The starting design is a 125-residue nanobody that sits against a Nudix hydrolase domain-containing protein, meeting its strands and loops through CDR3, CDR2 and part of the framework. All structures and binding effects described here are computed, and none has been measured.

Target sequence: MSKDIIFKTEEYVFSYRVAGLLVQNGKVLLQRPVGDTGYAIPGGHVALGETNEETLIREFKEEIDVDIKVDKLRWVGEIFFPWGDKPCHQICLFYDVSLTGDINIPLEGTFFGTEQLEGESFKLEFSWVDIKEIETIELYPIEAKQYLYEGLNEVKHFVYKEK

Starting nanobody: DVQLVESGGGLVNPGGSLRLSCAASGRTFSIIRTGWFRQAPGKEREFVVAIYNNDSTNDAVSLEGRFTISRDNAKNTVYLQINSLRPEDTAVYYCASNDYSPVPFFFDADAWRYWGQGTLVTVSS

A model of the two together, with the target as the first chain:
Amino acid sequence: MSKDIIFKTEEYVFSYRVAGLLVQNGKVLLQRPVGDTGYAIPGGHVALGETNEETLIREFKEEIDVDIKVDKLRWVGEIFFPWGDKPCHQICLFYDVSLTGDINIPLEGTFFGTEQLEGESFKLEFSWVDIKEIETIELYPIEAKQYLYEGLNEVKHFVYKEK
Amino acid sequence: DVQLVESGGGLVNPGGSLRLSCAASGRTFSIIRTGWFRQAPGKEREFVVAIYNNDSTNDAVSLEGRFTISRDNAKNTVYLQINSLRPEDTAVYYCASNDYSPVPFFFDADAWRYWGQGTLVTVSS
């Protein structure tokens, strides 16, 4: 059993995640819990003993049954937000990813996948969002909106603090 | 702040049904989702079901659809309908809500900000 790198202390929650930037025809794939207003970039917690690439490949297969190739590292985020009554200190690495093999998902619009945690399955909504329209949606971390537009070669580092 | 008050718990026979209520007061316009958790004796709180502002719902698959959540916006009240009750459903049932986004870990009780006091459901054997 893989164990996610998430540690809850008396004062903080520490979280280590990876996310995949999957872009097709000028649209980026985003996710949210069904009914939620805020979107996030698909990914998951890195499991103890997995590399970031191994985690990303596993998460995309588990959530939407696709095979991916993990390409270039794009962003490193220090992300701070509430987790109940404690602050969460999150490290998240964002990679370009691309689809490989047979494609079993729609390449536009909205579709559903699952998140699997501790023996439970939960539905997630996936949407292809036009990058030109990214400013019209609620996406976290907020820096993602600007960075999705940029095609820079260097890795971006950012600090996001909610509030 | 937001205050949540559960009601409707009690003793029921196996196979029966029960409807729990969660009345919200305070800054209720800021709530983005409301959910139900439960805690059986000696166990951790576990996610049951949630409802979002657009009335979409998300429930734990292992509960086999026996738990249905609904909302009455006029009363600022969320309901949990529990059907086909079993002895293992005996627990304190808690209403919880959040007023911030994103909340990526909706199944994790520690990630929810506002909580009611709980209402006890006992299923006789």

Numbering runs sequentially along each chain, without an antibody scheme. In the nanobody's CDR3, Phe105 lies against target His45 and Trp83, Phe106 and Phe107 share target Phe122, and Asp108 and Asp110 form salt bridges with target Lys8. CDR2 covers target Gly35 and Asp36, while the framework meets target Glu120 to Phe122. Each step modifies the best design so far, called the template.

Step 1 combines Val103Ala and Phe107Asn in CDR3, where the valine grazes target Pro33 and Asp36 and the phenylalanine contacts target Leu117 and Phe122. The pair is predicted to be harmless, but is not kept. Ala103 hydrogen-bonds to Asp36 through its backbone and Asn107 retains the ring's partners, suggesting that position 107 need not be aromatic.

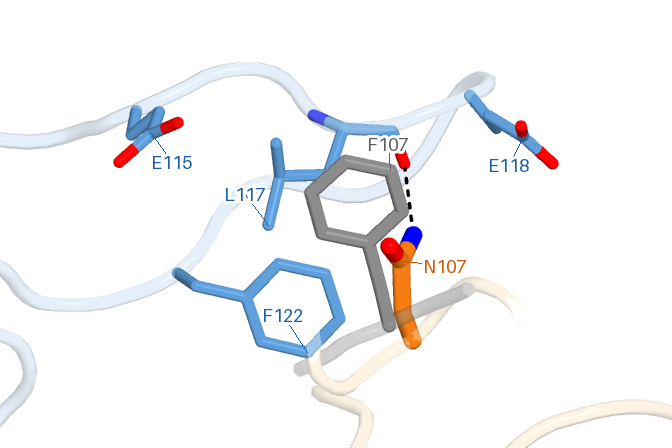
Phe107Asn, with the old side chain gray, the new one orange, and target residues including Leu117 and Phe122 blue. Dashes in these pictures mark polar contacts in a single prediction; the description keeps to bonds found in a majority of the models.

Step 2 makes the change Pro104Met at a CDR3 residue with no lasting target contact. The modelled interface improves, and this becomes the template. Met104 reaches target Gln31, Arg32, Pro33 and Leu124, so its flexible, nonpolar side chain probably fills space that proline leaves empty.

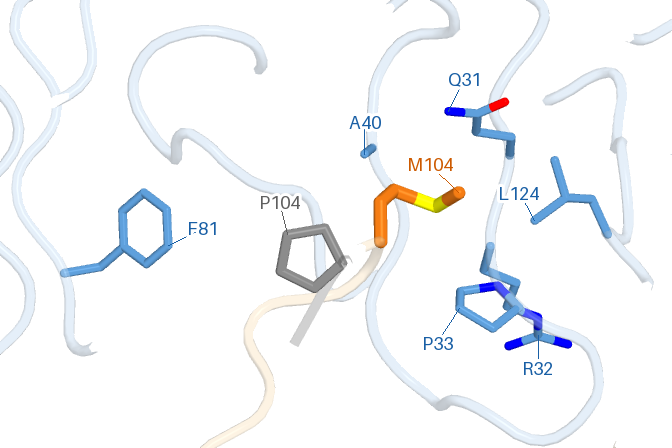
Pro104Met among target Gln31, Arg32, Pro33 and Leu124.

Step 3, Phe106Leu, replaces a ring resting on target Pro33 and Phe122. Predicted binding is about the same, and the template stays. Leucine only brushes Pro33, which suggests that the ring's extra contact contributes little.

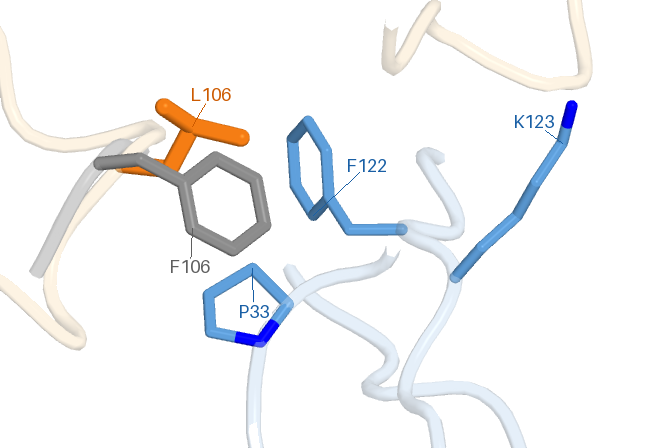
Phe106Leu beside target Pro33, Phe122 and Lys123.

Step 4 introduces Trp112Thr at a CDR3 residue that scarcely reaches target Gly84. The change is expected to hurt and is dropped. Threonine makes equally little contact, but the nanobody shifts, separating its Tyr100 from target Pro82 and its Met104 from target Gln31. The tryptophan may support the loop from within.

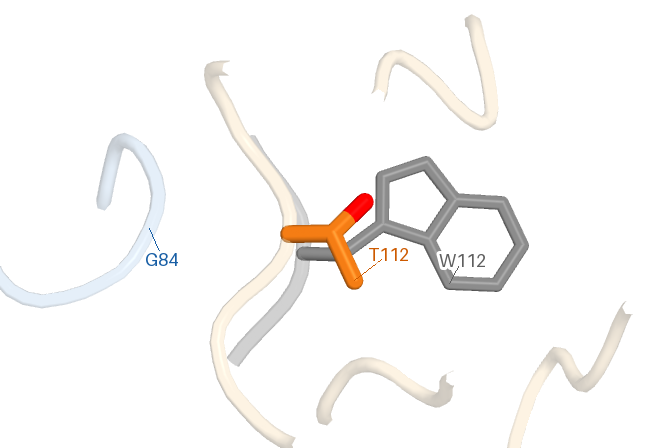
Trp112Thr near target Gly84.

Step 5 joins Ser101Arg to Phe106Leu in CDR3. The serine hydrogen-bonds to target Asp36, and the ring touches target Pro33 and Phe122. The variant comes out level in the prediction and is not adopted. Arg101 forms salt bridges with target Asp36 and Glu138, hydrogen-bonds to Thr37 and lies against Tyr140, while Leu106 makes little contact. The cost of stripping water from these charges may offset their pairing.

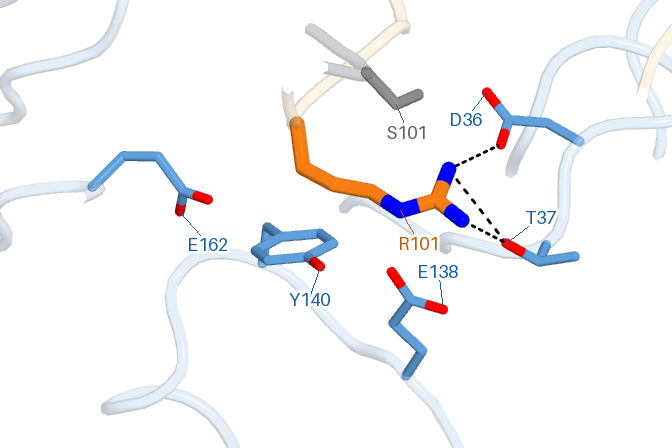
Ser101Arg with target Asp36, Thr37, Glu138 and Tyr140.

Step 6 brings together Asn58Phe, Val103Glu and Phe106Leu. Asn58 in CDR2 hydrogen-bonds to the backbone of target Lys123, Val103 now contacts target Gly38, Tyr39 and Tyr140, and Phe106 meets target Pro33 and Phe122. The modelled interface deteriorates sharply, and the template stands. No reliable binding arrangement emerges, so new contacts cannot be read. Since Leu106 alone is tolerated, suspicion falls on losing the asparagine's hydrogen bond or placing glutamate near the acidic target Asp36.

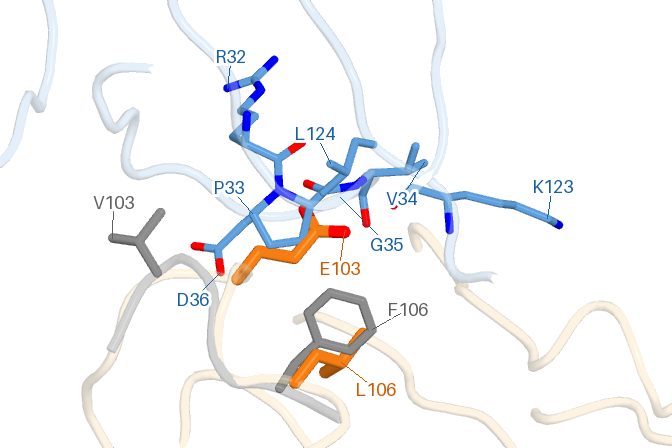
Val103Glu and Phe106Leu, laid onto the earlier design's pose, near target Pro33, Asp36 and Lys123.

Step 7, Tyr52Phe, removes the hydroxyl from a CDR2 ring covering target Gly35 and Asp36. The prediction hardly moves, leaving the template as it is. Phenylalanine keeps the same partners, so the hydroxyl appears dispensable.

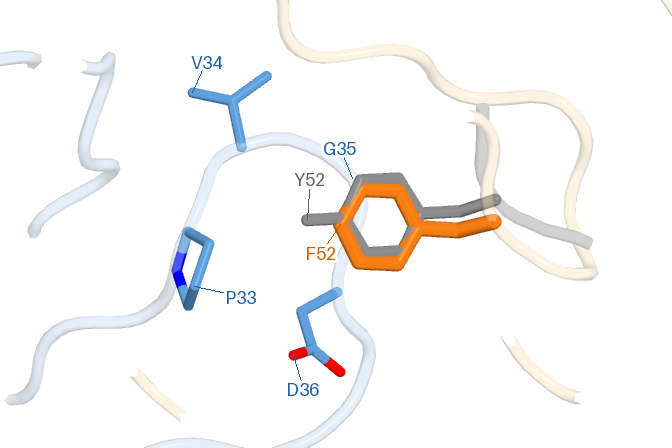
Tyr52Phe beside target Gly35 and Asp36.

Step 8 pairs Arg33Ser in CDR1 with Phe106Tyr. The arginine lightly touches target Asp36, and the phenylalanine rests on target Pro33 and Phe122. The pair is predicted to weaken binding and is discarded. Ser33 has no stable contact, Tyr106 keeps the ring's partners, and binder Asn58 loses its bond to target Lys123. Either the loss of positive charge near Asp36 or the added hydroxyl could be responsible.

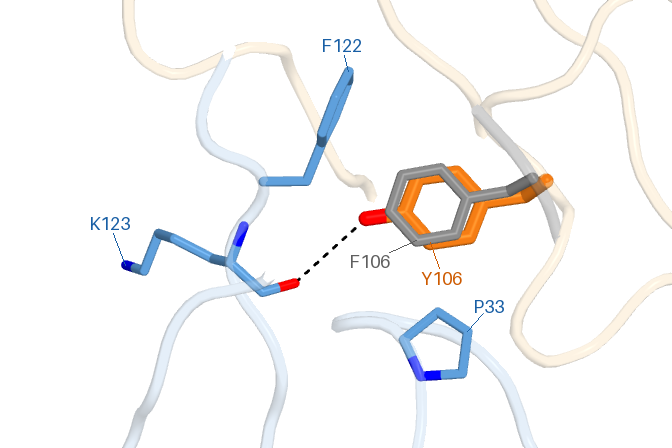
Phe106Tyr with target Pro33, Phe122 and Lys123.

Step 9 applies Tyr100Thr to a CDR3 ring contacting target Phe81, Pro82 and Glu162. It is expected neither to help nor to hurt, and tyrosine stays. Threonine holds only Pro82, implying that the ring's wider reach is not essential.

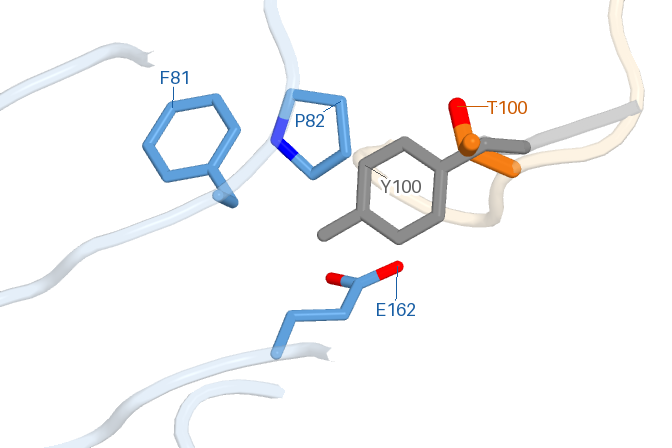
Tyr100Thr near target Phe81, Pro82 and Glu162.

Step 10, Tyr52Leu, returns to the ring over target Gly35 and Asp36. This is predicted to be harmless, though it is not carried forward. Leucine touches only Asp36, and binder Asn58 loses its bond to target Lys123. A smaller nonpolar group apparently suffices here, and losing that bond need not be costly.

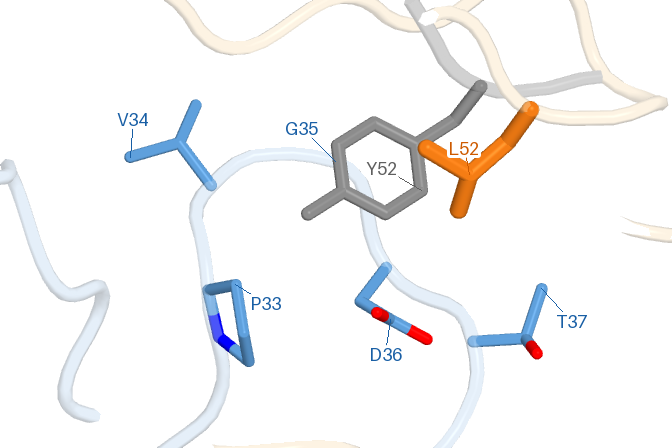
Tyr52Leu alongside target Pro33 to Thr37.

Step 11 combines Tyr52Ile, Phe105Tyr and Ala111Asp. Tyr52 covers target Gly35 and Asp36; Phe105 contacts target Arg17, His45, Phe81 and Trp83; and Ala111 in CDR3 touches Trp83 and shares a backbone hydrogen bond with target Gly84. The variant comes out behind in the prediction and is set aside. Ile52 moves to target Phe122, Tyr105 hydrogen-bonds to target Asp4 and His45, and Asp111 pairs with target Lys8. The nanobody shifts, and contacts lost by its Phe47, Ser56 and Asn58 may outweigh the new polar ones.

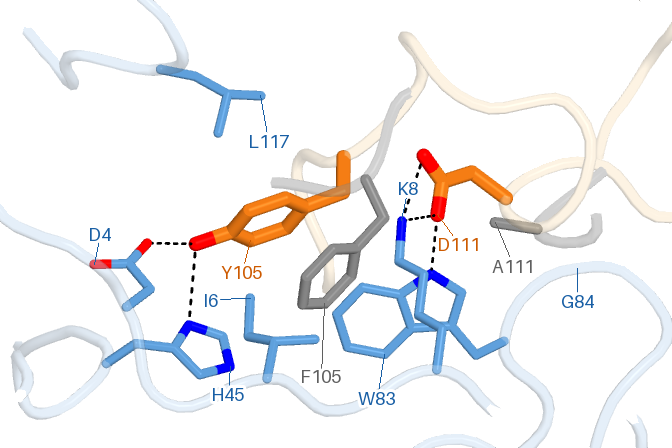
Phe105Tyr and Ala111Asp, with the old binder laid onto the new pose, near target Asp4, Lys8, His45 and Trp83.

Step 12 makes the changes Tyr52Phe, Ser101Arg and Phe106Leu. On the target, the tyrosine covers Gly35 and Asp36, the serine bonds to Asp36, and the phenylalanine touches Pro33 and Phe122. Together the changes are predicted to strengthen binding, and all enter the template. Phe52 keeps its partners, Arg101 bridges target Asp36 and Glu138, and Leu106 settles against Pro33. Framework residues Ala60 and Val61 gain contact with target Phe122 and Lys123, respectively. Because the components are neutral in steps 3, 5 and 7, the benefit seems to belong to the combination, perhaps through a subtly different fit.

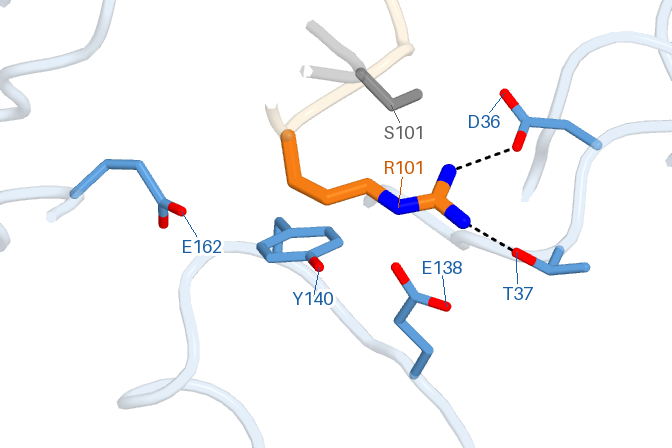
Ser101Arg among target Asp36, Thr37, Glu138 and Tyr140.

Step 13, Leu106Tyr, replaces the leucine lying on target Pro33. The modelled interface deteriorates, so leucine remains. Tyrosine adds contact with target Phe122 and a hydrogen bond to the backbone of target Lys123, while binder Ala60 loses Phe122. The contacts do not readily explain the result, although the longer side chain may crowd the site.

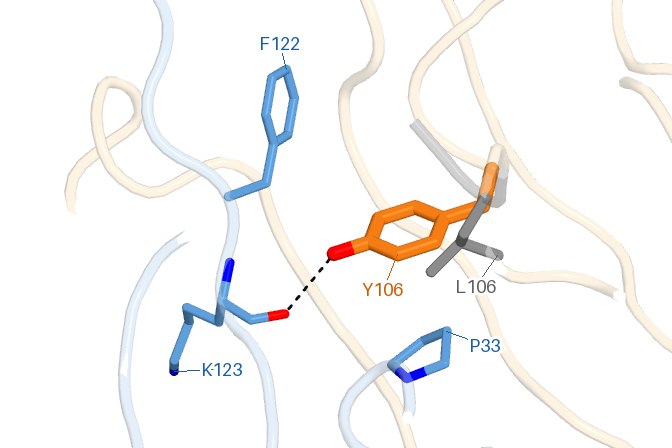
Leu106Tyr beside target Pro33, Phe122 and Lys123.

Step 14 introduces Ser56Leu, Tyr100Arg and Asp110Arg. Ser56 in CDR2 touches target Gly35, Tyr100 meets target Pro82 and the Gly84 backbone, and Asp110 pairs with target Lys8. The set is predicted to be very harmful and is rejected. Leu56 and Arg100 still reach Gly35 and Pro82, but Arg110 now lies against Lys8, and binder Asp108 loses its salt bridge too. Charge reversal beside the lysine is the likeliest cause, though it is not tested alone.

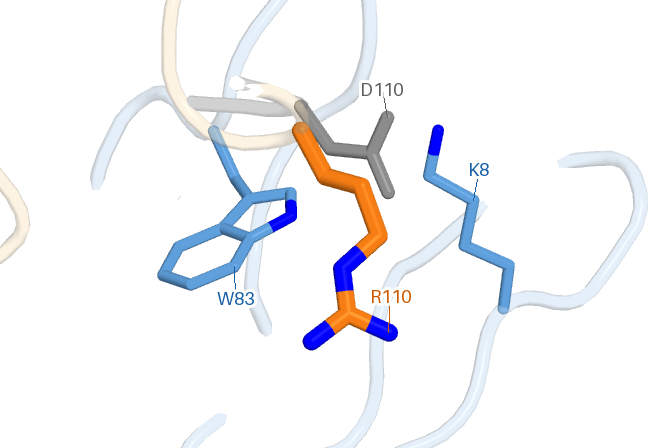
Asp110Arg with target Lys8 and Trp83.

Step 15 combines Phe52Trp, Pro102Ala and Asp108Asn. Phe52 covers target Gly35 and Asp36, Pro102 in CDR3 contacts target Phe81 and Tyr140, and Asp108 pairs with target Lys8 while touching Trp83. These changes are expected to hurt, and none is kept. Trp52 retains its partners, Ala102 makes only glancing contact, and neutral Asn108 keeps Trp83 without the salt bridge. Lost charge pairing and looser packing are both plausible causes.

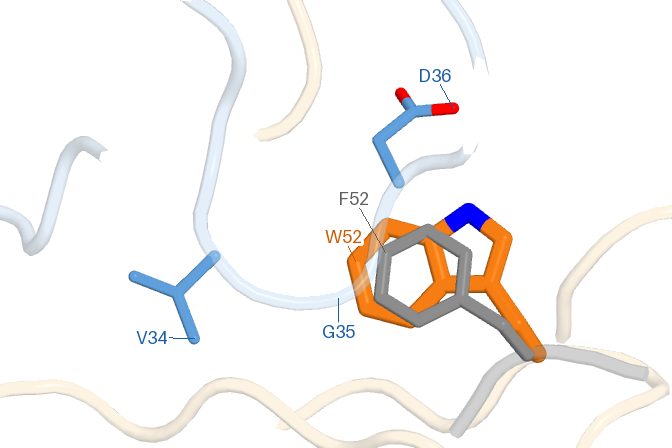
Phe52Trp near target Val34, Gly35 and Asp36.

Step 16 comprises Ser56Lys, Asp99Trp and Leu106Pro. Ser56 touches target Gly35, Asp99 in CDR3 has no regular target partner, and Leu106 rests on target Pro33. The variant falls behind in the prediction, and the template holds. Lys56 approaches the like charge of target Arg32, Trp99 finds no partner, and Pro106 keeps Pro33, while binder Arg101 loses its bridge to target Asp36. Repulsion or an altered loop shape could account for this.

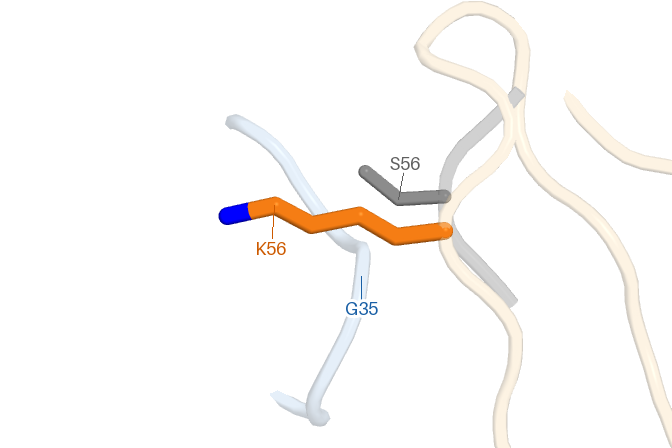
Ser56Lys beside target Gly35.

Step 17 pairs Phe105Tyr with Phe107Gly. In this template, Phe105 contacts target Arg17, Phe81 and Trp83, and Phe107 contacts target Glu115 and Phe122. The pair comes out ahead in the prediction and is adopted. Tyr105 lies against target His45 and Trp83, and Gly107 only skims Phe122. Binder Leu106 now reaches Phe122, and binder Val61 gains a backbone hydrogen bond with target Ser121. Removing a bulky ring may let its neighbours settle closer, but neither change can be credited separately.

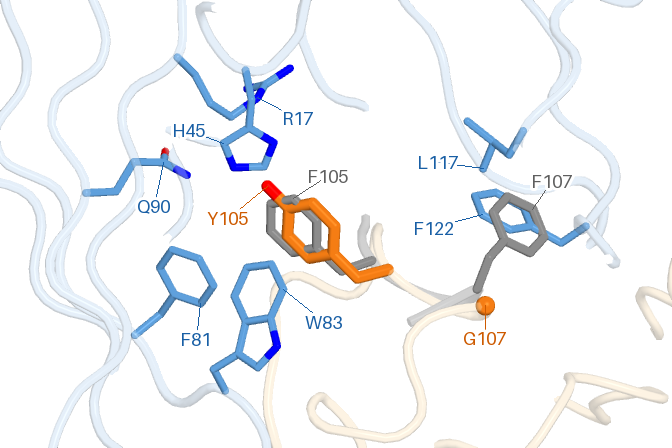
Phe105Tyr and Phe107Gly among target Arg17, His45, Trp83 and Phe122.

This design is the best overall, and its confidently modelled complex comes out far ahead of the start. It carries Tyr52Phe, Ser101Arg, Pro104Met, Phe105Tyr, Phe106Leu and Phe107Gly.

Final nanobody: DVQLVESGGGLVNPGGSLRLSCAASGRTFSIIRTGWFRQAPGKEREFVVAIFNNDSTNDAVSLEGRFTISRDNAKNTVYLQINSLRPEDTAVYYCASNDYRPVMYLGDADAWRYWGQGTLVTVSS

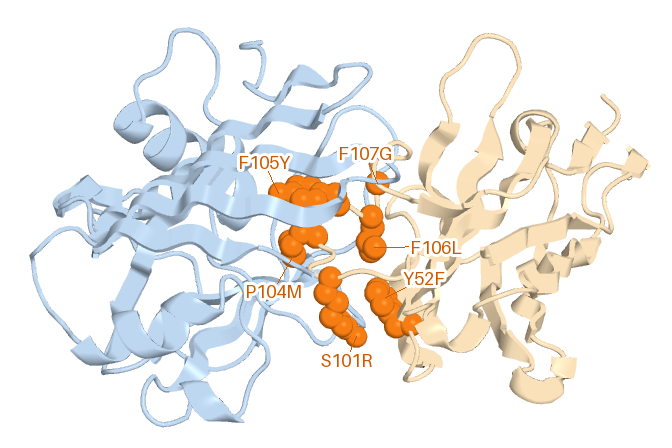
The final complex, with the target pale blue, the binder pale orange and side chains that differ from the start as orange spheres.

Against this target, the predictions favor a CDR3 that combines nonpolar packing with matched charges. Methionine at 104, against target Gln31 to Pro33, is the only change predicted to help by itself. Arginine at 101 suits target Asp36 and Glu138, though a gain appears only in combination, and aspartates at 108 and 110 suit target Lys8. The favored loop also has an aromatic ring at 105 against target Trp83, proline at 102 against target Tyr140, and leucine at 106 by target Pro33 and Phe122. Outside CDR3, a ring or leucine at 52 covers target Asp36, while binder Phe47, Asn58, Val61 and Ser62 hold the target's Glu120 to Lys123 loop. Binder positions 100 and 107 tolerate smaller residues.

The predictions disfavor tyrosine at 106 and threonine in place of binder Trp112. With less certainty, since these changes come in groups, they also disfavor positive charge near target Lys8 or Arg32, glutamate at 103 and phenylalanine at 58. Added contacts alone do not ensure a better predicted interface, particularly when they disturb those already in place.